Nanobody designs against a high-potential iron-sulfur protein from Betaproteobacteria

Target sequence: MQTSRRQFMIVAASLASSAALLSKESQAAEMLSESDPTAQTLGYKENATKVDKAKFPKYQAGEACDNCSLYQGKAGAANGPCPIYAGKLVAAKGWCNAYVKKA

Starting nanobody, numbered sequentially along the chain: QVQLQESGGGLVQAGGSLRLSCAASGRISSLLFMGWFRQAPGKEREFVAAIIFIIGTINYADSVKGRFTISRDNAKNTVYLQMNSLKPEDTAVYYCAALMTTKRGRLSLYWGQGTQVTVSS

In silico complex, binder last:
Amino acid sequence: MQTSRRQFMIVAASLASSAALLSKESQAAEMLSESDPTAQTLGYKENATKVDKAKFPKYQAGEACDNCSLYQGKAGAANGPCPIYAGKLVAAKGWCNAYVKKA
Amino acid sequence: QVQLQESGGGLVQAGGSLRLSCAASGRISSLLFMGWFRQAPGKEREFVAAIIFIIGTINYADSVKGRFTISRDNAKNTVYLQMNSLKPEDTAVYYCAALMTTKRGRLSLYWGQGTQVTVSS
């Protein structure tokens, strides 16, 4: 048992305050949503292994944003900008049908 | 073969305007994206503006919103970049880029040779 019930309630209230701050910043993070209309059209997944291969048969294992010619994230970063999505952040291990292997 | 030809670059004073054009030619089956990137000396190539043809949206980098306008010629595979209120920070080589499939169906990213834009103070 880590904490008493009263301390747990205090921690929960603090998390609720953090959730409110997240609401104010959700669009400022500029992270691409898989529900974005362009993302859906191009089959974007934050995890390349979850790509719908029946719909996007050109996907090959090993392809990901961090080895795509359009990706503008730094090496080793978890995410980075992509111009297809107006510079919104895409997951480095994600994929979409705009994938072009880095030369 | 697909070719992208840029034109319209040059030297302009701060506050001035330039209009870039990019014509895509060759065997084009499907055009997904056409737009502009720029690269200043010693910097990475950065996104400027694009038309996403699949859903008909236009995207701009924050640094150019309100000053630059991308448009297309509906009769041609040509896009234009109207650049107003130019700043010295806009100095770069501007590259046209197109993401498209050809007759063989392979999705590829094509680049133009670039056109220099120099904005003097």

All structures and outcomes here were computed, and none was tested by experiment.

Design 1 made the replacements L107→W/L109→I in the nanobody's CDR3. The starting sequence had no reliable bound pose, so neither leucine had known partners. Per the model, the pair probably lowered affinity. The variant had no dependable pose either, leaving no contacts to explain the drop.

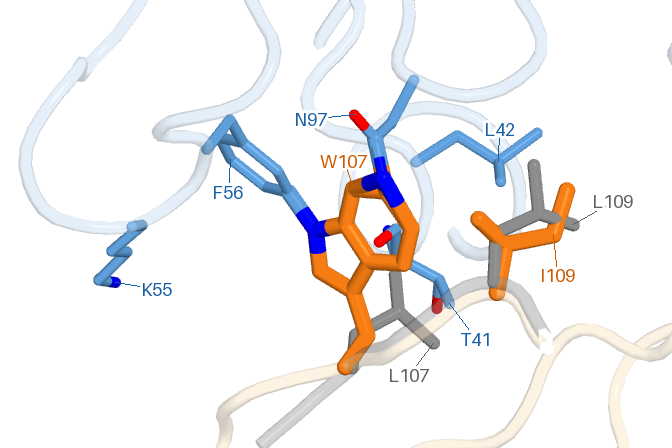
L107→W/L109→I near target T41, L42 and N97, with the parent overlaid on the new pose; old side chains are gray, new ones orange and target residues blue. The close-ups each come from a single predicted structure, whose polar contacts are dashed; only those that persist from model to model count as bonds in the text.

Design 2 tried F33→Q/N59→F, making a CDR1 position polar and a CDR2 position aromatic. With these applied, binding was presumably reduced. The placement stayed uncertain, and the cause unclear.

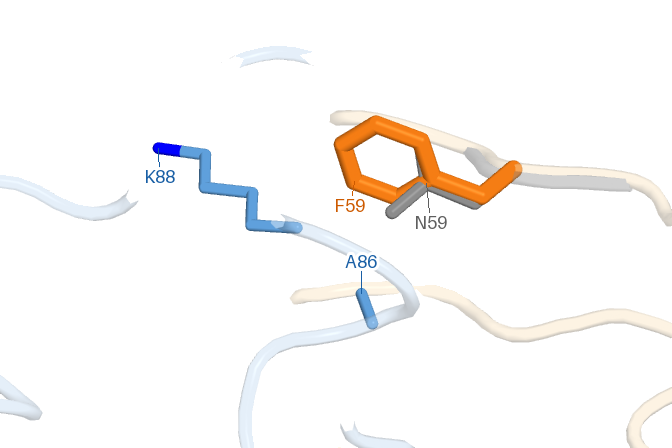
N59→F near target A86 and K88, with the parent overlaid on the new pose.

Design 3, F33→H/L107→G, put a polar ring in CDR1 and removed a CDR3 side chain. Its predicted interaction was worse than that of the parent sequence. Both replacements gave up hydrophobic surface, but without a settled pose that could not be tied to the loss.

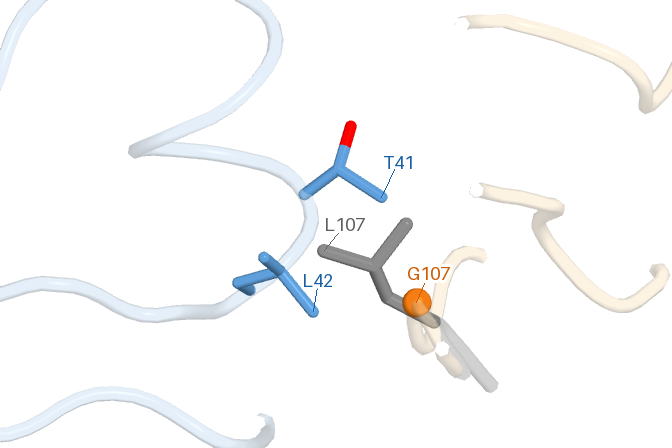
L107→G near target T41 and L42, with the parent overlaid on the new pose.

Design 4 introduced aromatic rings in CDR2 and CDR3 through I54→Y/L99→F. Compared with the parent sequence, it was predicted to bind more weakly. The added bulk produced no trustworthy interface.

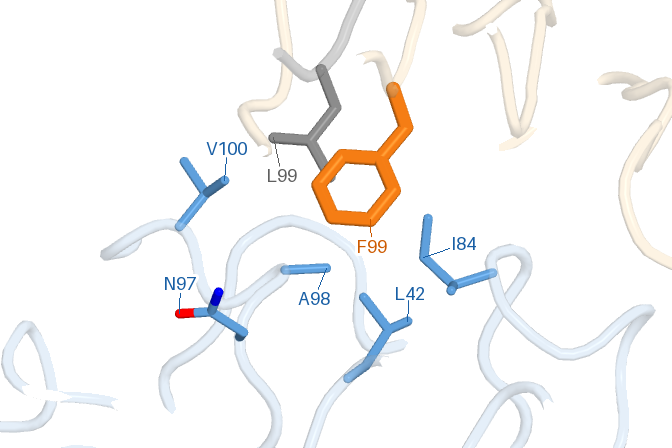
L99→F with target L42, I84, N97, A98 and V100.

Design 5, N59→S/R106→Y, shortened a polar CDR2 side chain and removed a positive charge from CDR3. Its modelled affinity was about unchanged. The pose remained unresolved, so the parent sequence was kept.

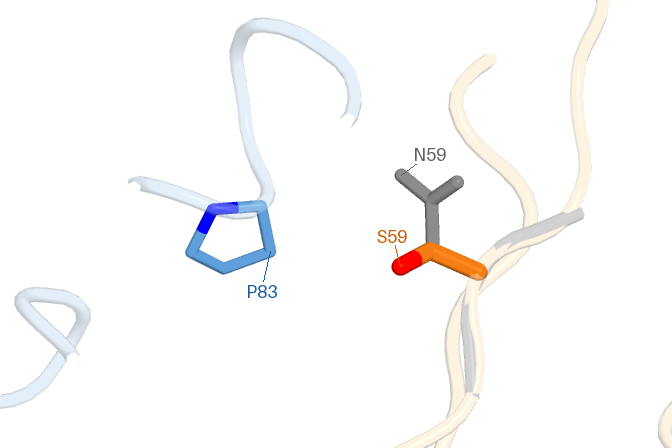
N59→S near target P83, with the parent overlaid on the new pose.

Design 6, L32→M/L99→D, placed a flexible side chain in CDR1 and an acid in CDR3. The computed result was rough parity in binding, and neither replacement was kept. With both versions lacking a reliable pose, this said little about what a formed interface would tolerate.

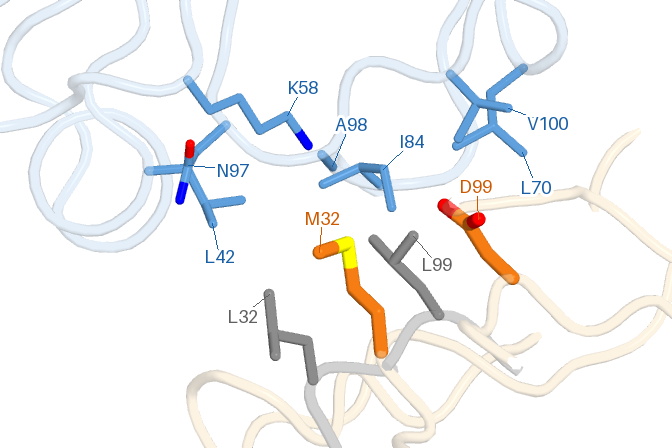
L32→M/L99→D with target residues including L42, L70, A98 and V100.

Design 7 replaced leucines in CDR1 and CDR3, neither with established contacts, through L32→F/L107→N. Per the model, affinity probably rose greatly, and this became the parent sequence. A well-defined pose appeared. Nanobody F32 rested against target L42, N97 and A98, while nanobody N107 hydrogen-bonded to target K58 and to the backbone of N97, A98 and Y99. An asparagine amide can both donate and accept hydrogen bonds, which a leucine side chain cannot. It plausibly fixed CDR3 against the target loop while the ring covered the adjoining surface, though the two contributions were not separated.

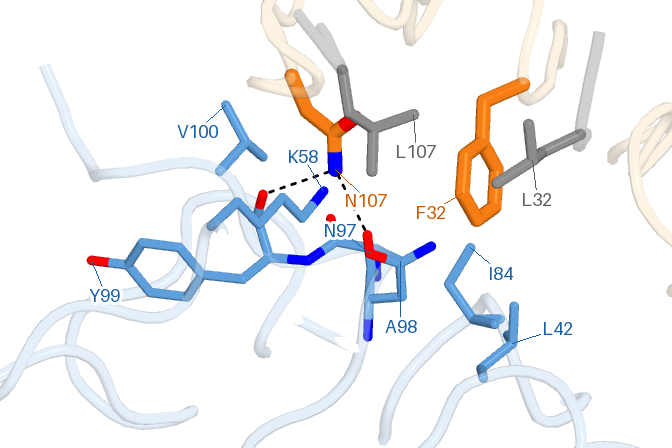
L32→F/L107→N with target L42, K58, N97, A98 and Y99.

Design 8 made M100→V/S108→H in CDR3. Nanobody M100 had no consistent partner, and S108 only grazed target V100. With these applied, binding was presumably enhanced, and both were carried forward. The new side chains made no more contact than the old ones. Elsewhere, nanobody I55 gained packing on target T41, and N107 lost its bond to target K58. The local contacts did not explain the gain, although a change in loop shape was possible.

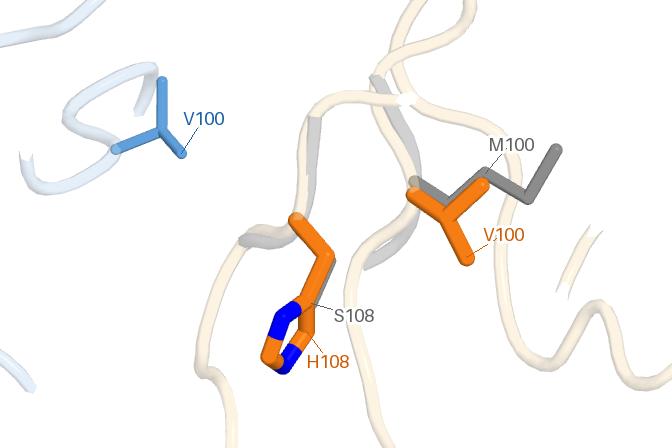
M100→V/S108→H with target V100.

Design 9 tried N59→M/L109→H. Nanobody N59 had hydrogen-bonded to the backbone of target P83 and I84 and lain against A86, while L109 had covered target L70 and V100. The predicted interaction was far worse than that of the parent sequence. The pose became unreliable. Methionine could not reproduce the amide's hydrogen bonds, and histidine brought polarity to a hydrophobic patch, so either could have been responsible.

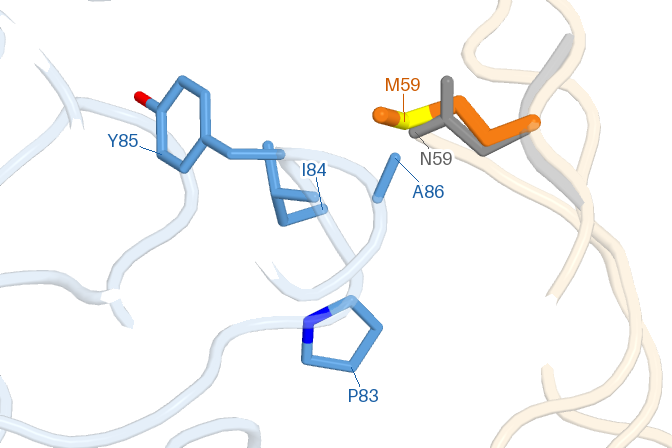
N59→M near target P83, I84, Y85 and A86, with the variant overlaid on the parent's pose.

Design 10 was L99→D/G105→R, both in CDR3. Nanobody L99 had packed against target A98 and V100, and the backbone of G105 had hydrogen-bonded to target K58. The pair was predicted to reduce affinity sharply. D99 only brushed target L70, A98 and V100, and R105 made slight contact with P57 and K58. Nanobody R106 gained a bond to target Q60, but F32 left target L42 and N107 lost its bonds to target N97 and A98. With an interface now formed, a carboxylate among nonpolar residues was probably costly, and arginine beside a lysine may have added repulsion.

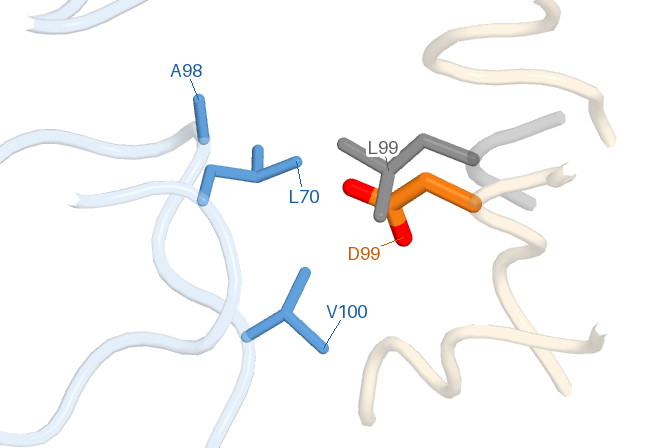
L99→D with target L70, A98 and V100.

Design 11 changed the same two residues, with their packing on target A98 and V100 and bond to K58, through L99→F/G105→P. Modelled affinity decreased greatly. No dependable pose remained. The ring may have been too large for its site, while proline, which restricts the backbone and has no amide hydrogen, may have distorted CDR3.

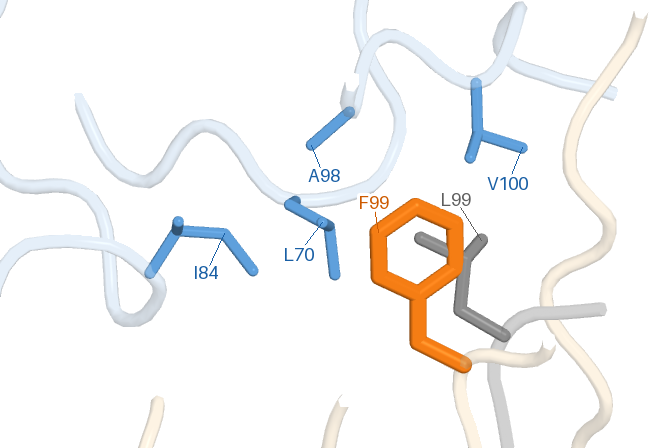
L99→F with target L70, I84, A98 and V100.

Design 12, N59→I/G105→P, altered the nanobody residues that bonded to the target's P83–I84 backbone and to K58. The computed result was a large loss in binding. The placement again became uncertain. Isoleucine offered no side-chain hydrogen bonds, but since proline was also present, as in design 11, its own effect was unknown.

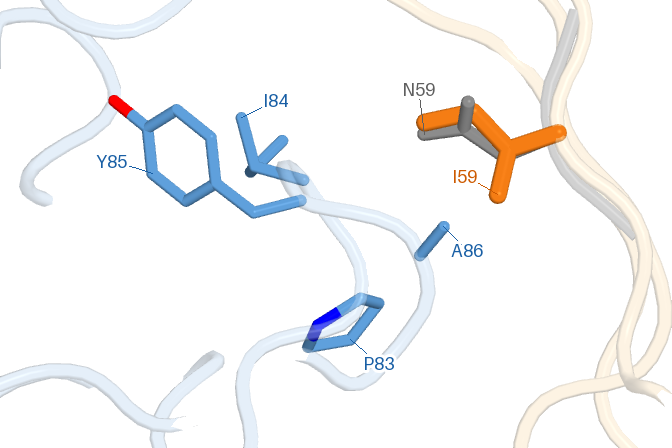
N59→I near target P83, I84, Y85 and A86, with the variant overlaid on the parent's pose.

Design 13 tried F33→L/G105→D. Nanobody F33 had lain against target L70 and I84, and G105 had supplied the backbone bond to K58. Per the model, affinity probably fell. L33 barely reached target I84, and D105 formed no salt bridge with K58. New contacts from nanobody R106 to target Q60 and from N107 to K58 did not compensate. The shorter leucine may have covered the hydrophobic patch too poorly.

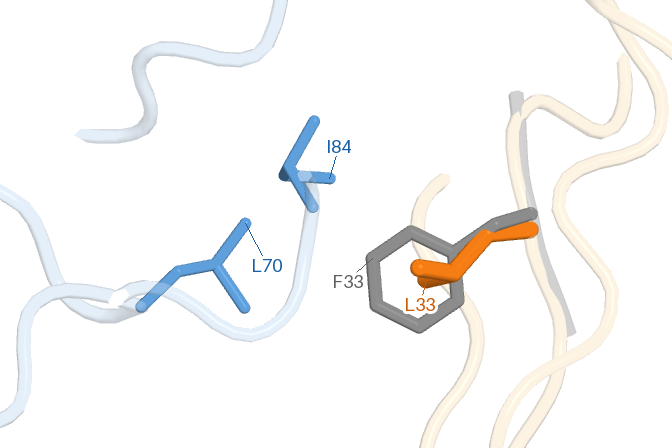
F33→L with target L70 and I84.

Design 14 put methionine at both of those sites, F33→M/G105→M, in place of the ring on target L70 and I84 and the glycine bonded to K58. Binding was presumably maintained, and the parent sequence stayed. M33 lightly touched target L70 and I84, and M105 lightly touched K58. These thinner contacts did not account for the parity, which suggested that neither the ring nor the glycine was indispensable.

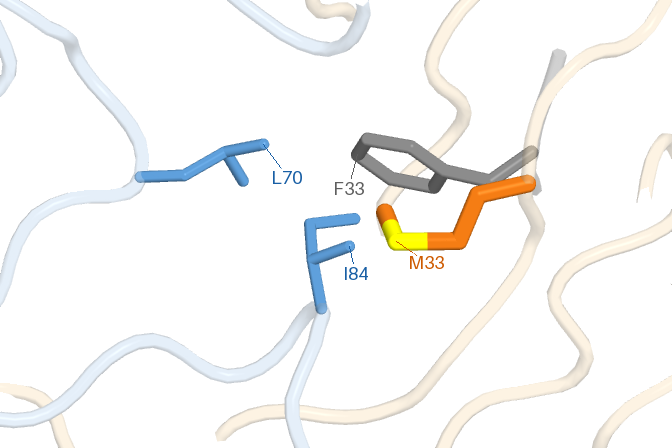
F33→M with target L70 and I84.

Design 15 was I52→M/N107→Q. Nanobody I52, in CDR2, had only grazed target I84, whereas N107 had bonded to the backbone of target N97, A98 and Y99 and packed on V100. The predicted interaction was far worse than that of the parent sequence. M52 made fuller contact with target I84, but Q107 bonded only to K58. Nanobody I55 also lost target T41, and G105 lost K58. Glutamine's extra methylene probably carried the amide out of register with the target backbone.

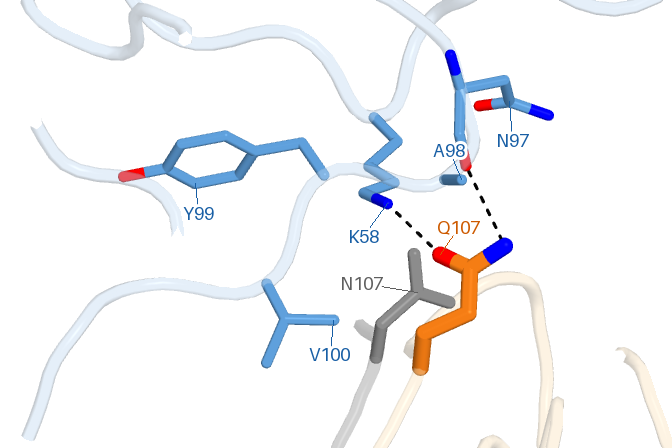
N107→Q with target K58, N97, A98, Y99 and V100.

Design 16, F33→V/N107→F, shrank the side chain on target L70 and I84 and replaced the amide bonded to the N97–Y99 backbone with a ring. It was predicted to reduce affinity greatly. The pose was no longer reliable. Phenylalanine could not supply those hydrogen bonds, which again suggested a need for asparagine, though the small valine may have contributed.

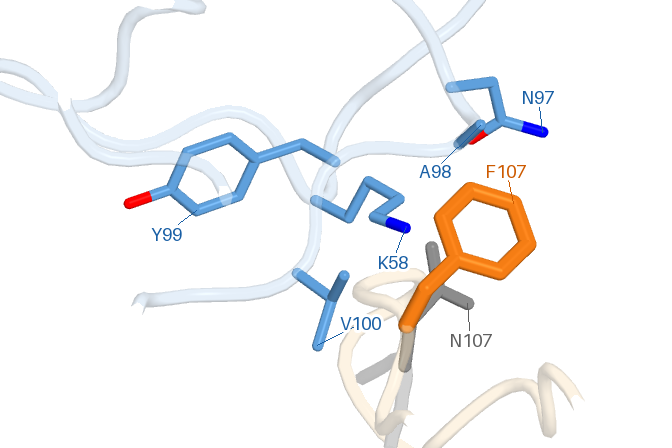
N107→F near target K58, N97, A98, Y99 and V100, with the variant overlaid on the parent's pose.

Design 17 tried F33→W/L99→V. Nanobody F33 had contacted target L70 and I84, and L99 had contacted target A98 and V100. Modelled affinity increased, and this became the parent sequence. W33 lay against target P83 and I84, while V99 took up L70 and kept V100. Framework F47 gained packing on target A86. Nanobody R106 came close to the like-charged target K58, I55 lost target T38, and N59 lost its bond to target P83. The larger ring and smaller aliphatic residue may have shared the hydrophobic surface more effectively, but neither was tried alone.

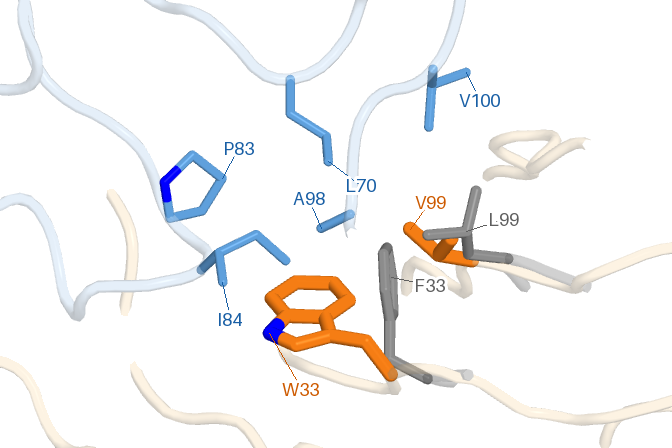
F33→W/L99→V with target L70, P83, I84, A98 and V100.

Design 18 added acids to CDR1 and CDR2 through S29→D/G56→D, at positions with no lasting target contact. The computed result was near parity in binding, and the pair was not adopted. Neither aspartate found a partner, which probably explained the lack of effect, although nanobody F32 lost its contact with target L42.

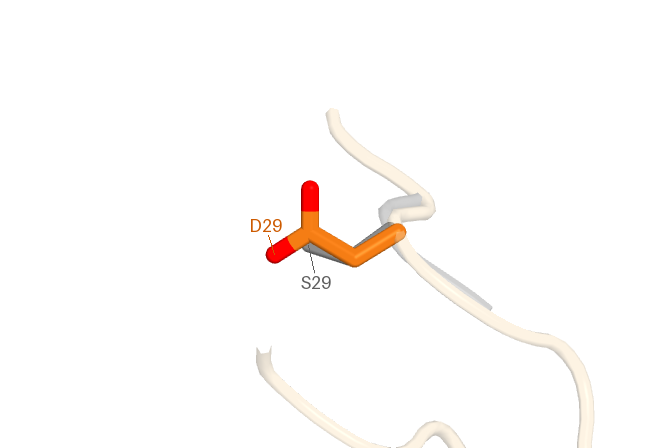
S29→D, with no target residue close enough to be drawn.

Design 19 made F32→H/L109→I. Nanobody F32 had spanned target L42, N97 and A98, and L109 had rested on target S69 and L70. Per the model, affinity probably dropped steeply. H32 retained only target A98, and I109 packed on V100 instead of its former partners. Nanobody I55 regained target T38 and R106 moved away from K58, without offsetting the loss. The smaller, polar ring and the differently branched side chain probably fitted less well, in unknown proportion.

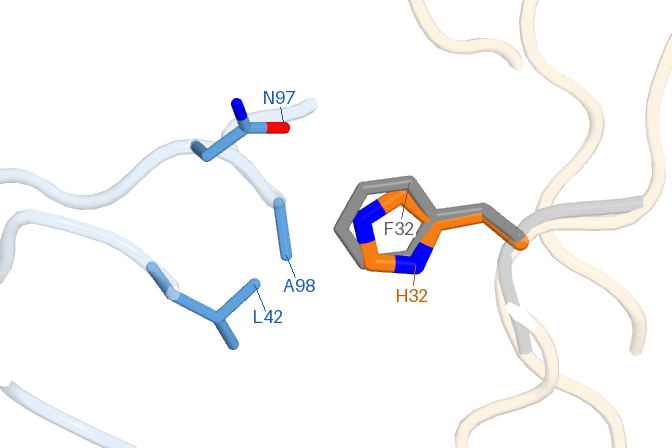
F32→H with target L42, N97 and A98.

The best overall was design 17, which carried L32→F/F33→W/L99→V/M100→V/L107→N/S108→H. It had a confidently modelled interface and was predicted to bind far better than the starting nanobody.

Final sequence: QVQLQESGGGLVQAGGSLRLSCAASGRISSLFWMGWFRQAPGKEREFVAAIIFIIGTINYADSVKGRFTISRDNAKNTVYLQMNSLKPEDTAVYYCAAVVTTKRGRNHLYWGQGTQVTVSS

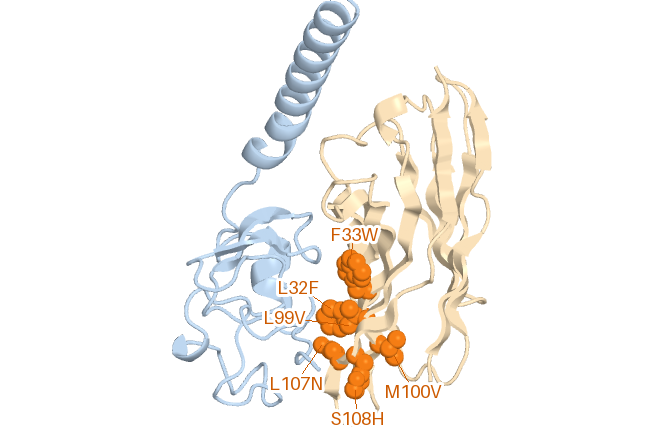
The final complex, with the target in pale blue, the nanobody in pale orange and the side chains that differ from the start as orange spheres.

The predictions favored a binder that paired short amides with the target's loop backbone and covered the hydrophobic surface nearby. The clearest preference was for asparagine at nanobody position 107, bonded to target N97, A98 and Y99. Nanobody N59 played a similar role at target I84. The favored packing put phenylalanine at nanobody position 32 against target L42, N97 and A98, tryptophan at 33 against P83 and I84, valine at 99 against L70 and V100, and leucine at 109 against S69 and L70. Valine at 100 and histidine at 108 accompanied a gain despite making little or no contact.

Unchanged nanobody residues completed the modelled interface. Framework F37 and F47 packed on target P83, F47 also on A86, and I55 on T41. Nanobody E44 and R106 formed salt bridges with target K74 and E63, respectively, and G105 and R106 hydrogen-bonded to target K58.

Once the interface had formed, the predictions disfavored designs with a longer or aromatic residue at nanobody position 107, a nonpolar residue at 59, an acid or a ring at 99, proline or a charge at 105, histidine at 32, histidine or isoleucine at 109, or leucine or valine at 33. Acids away from the contact surface brought no predicted benefit. Because every design changed two residues, each of these preferences remained an inference from paired replacements.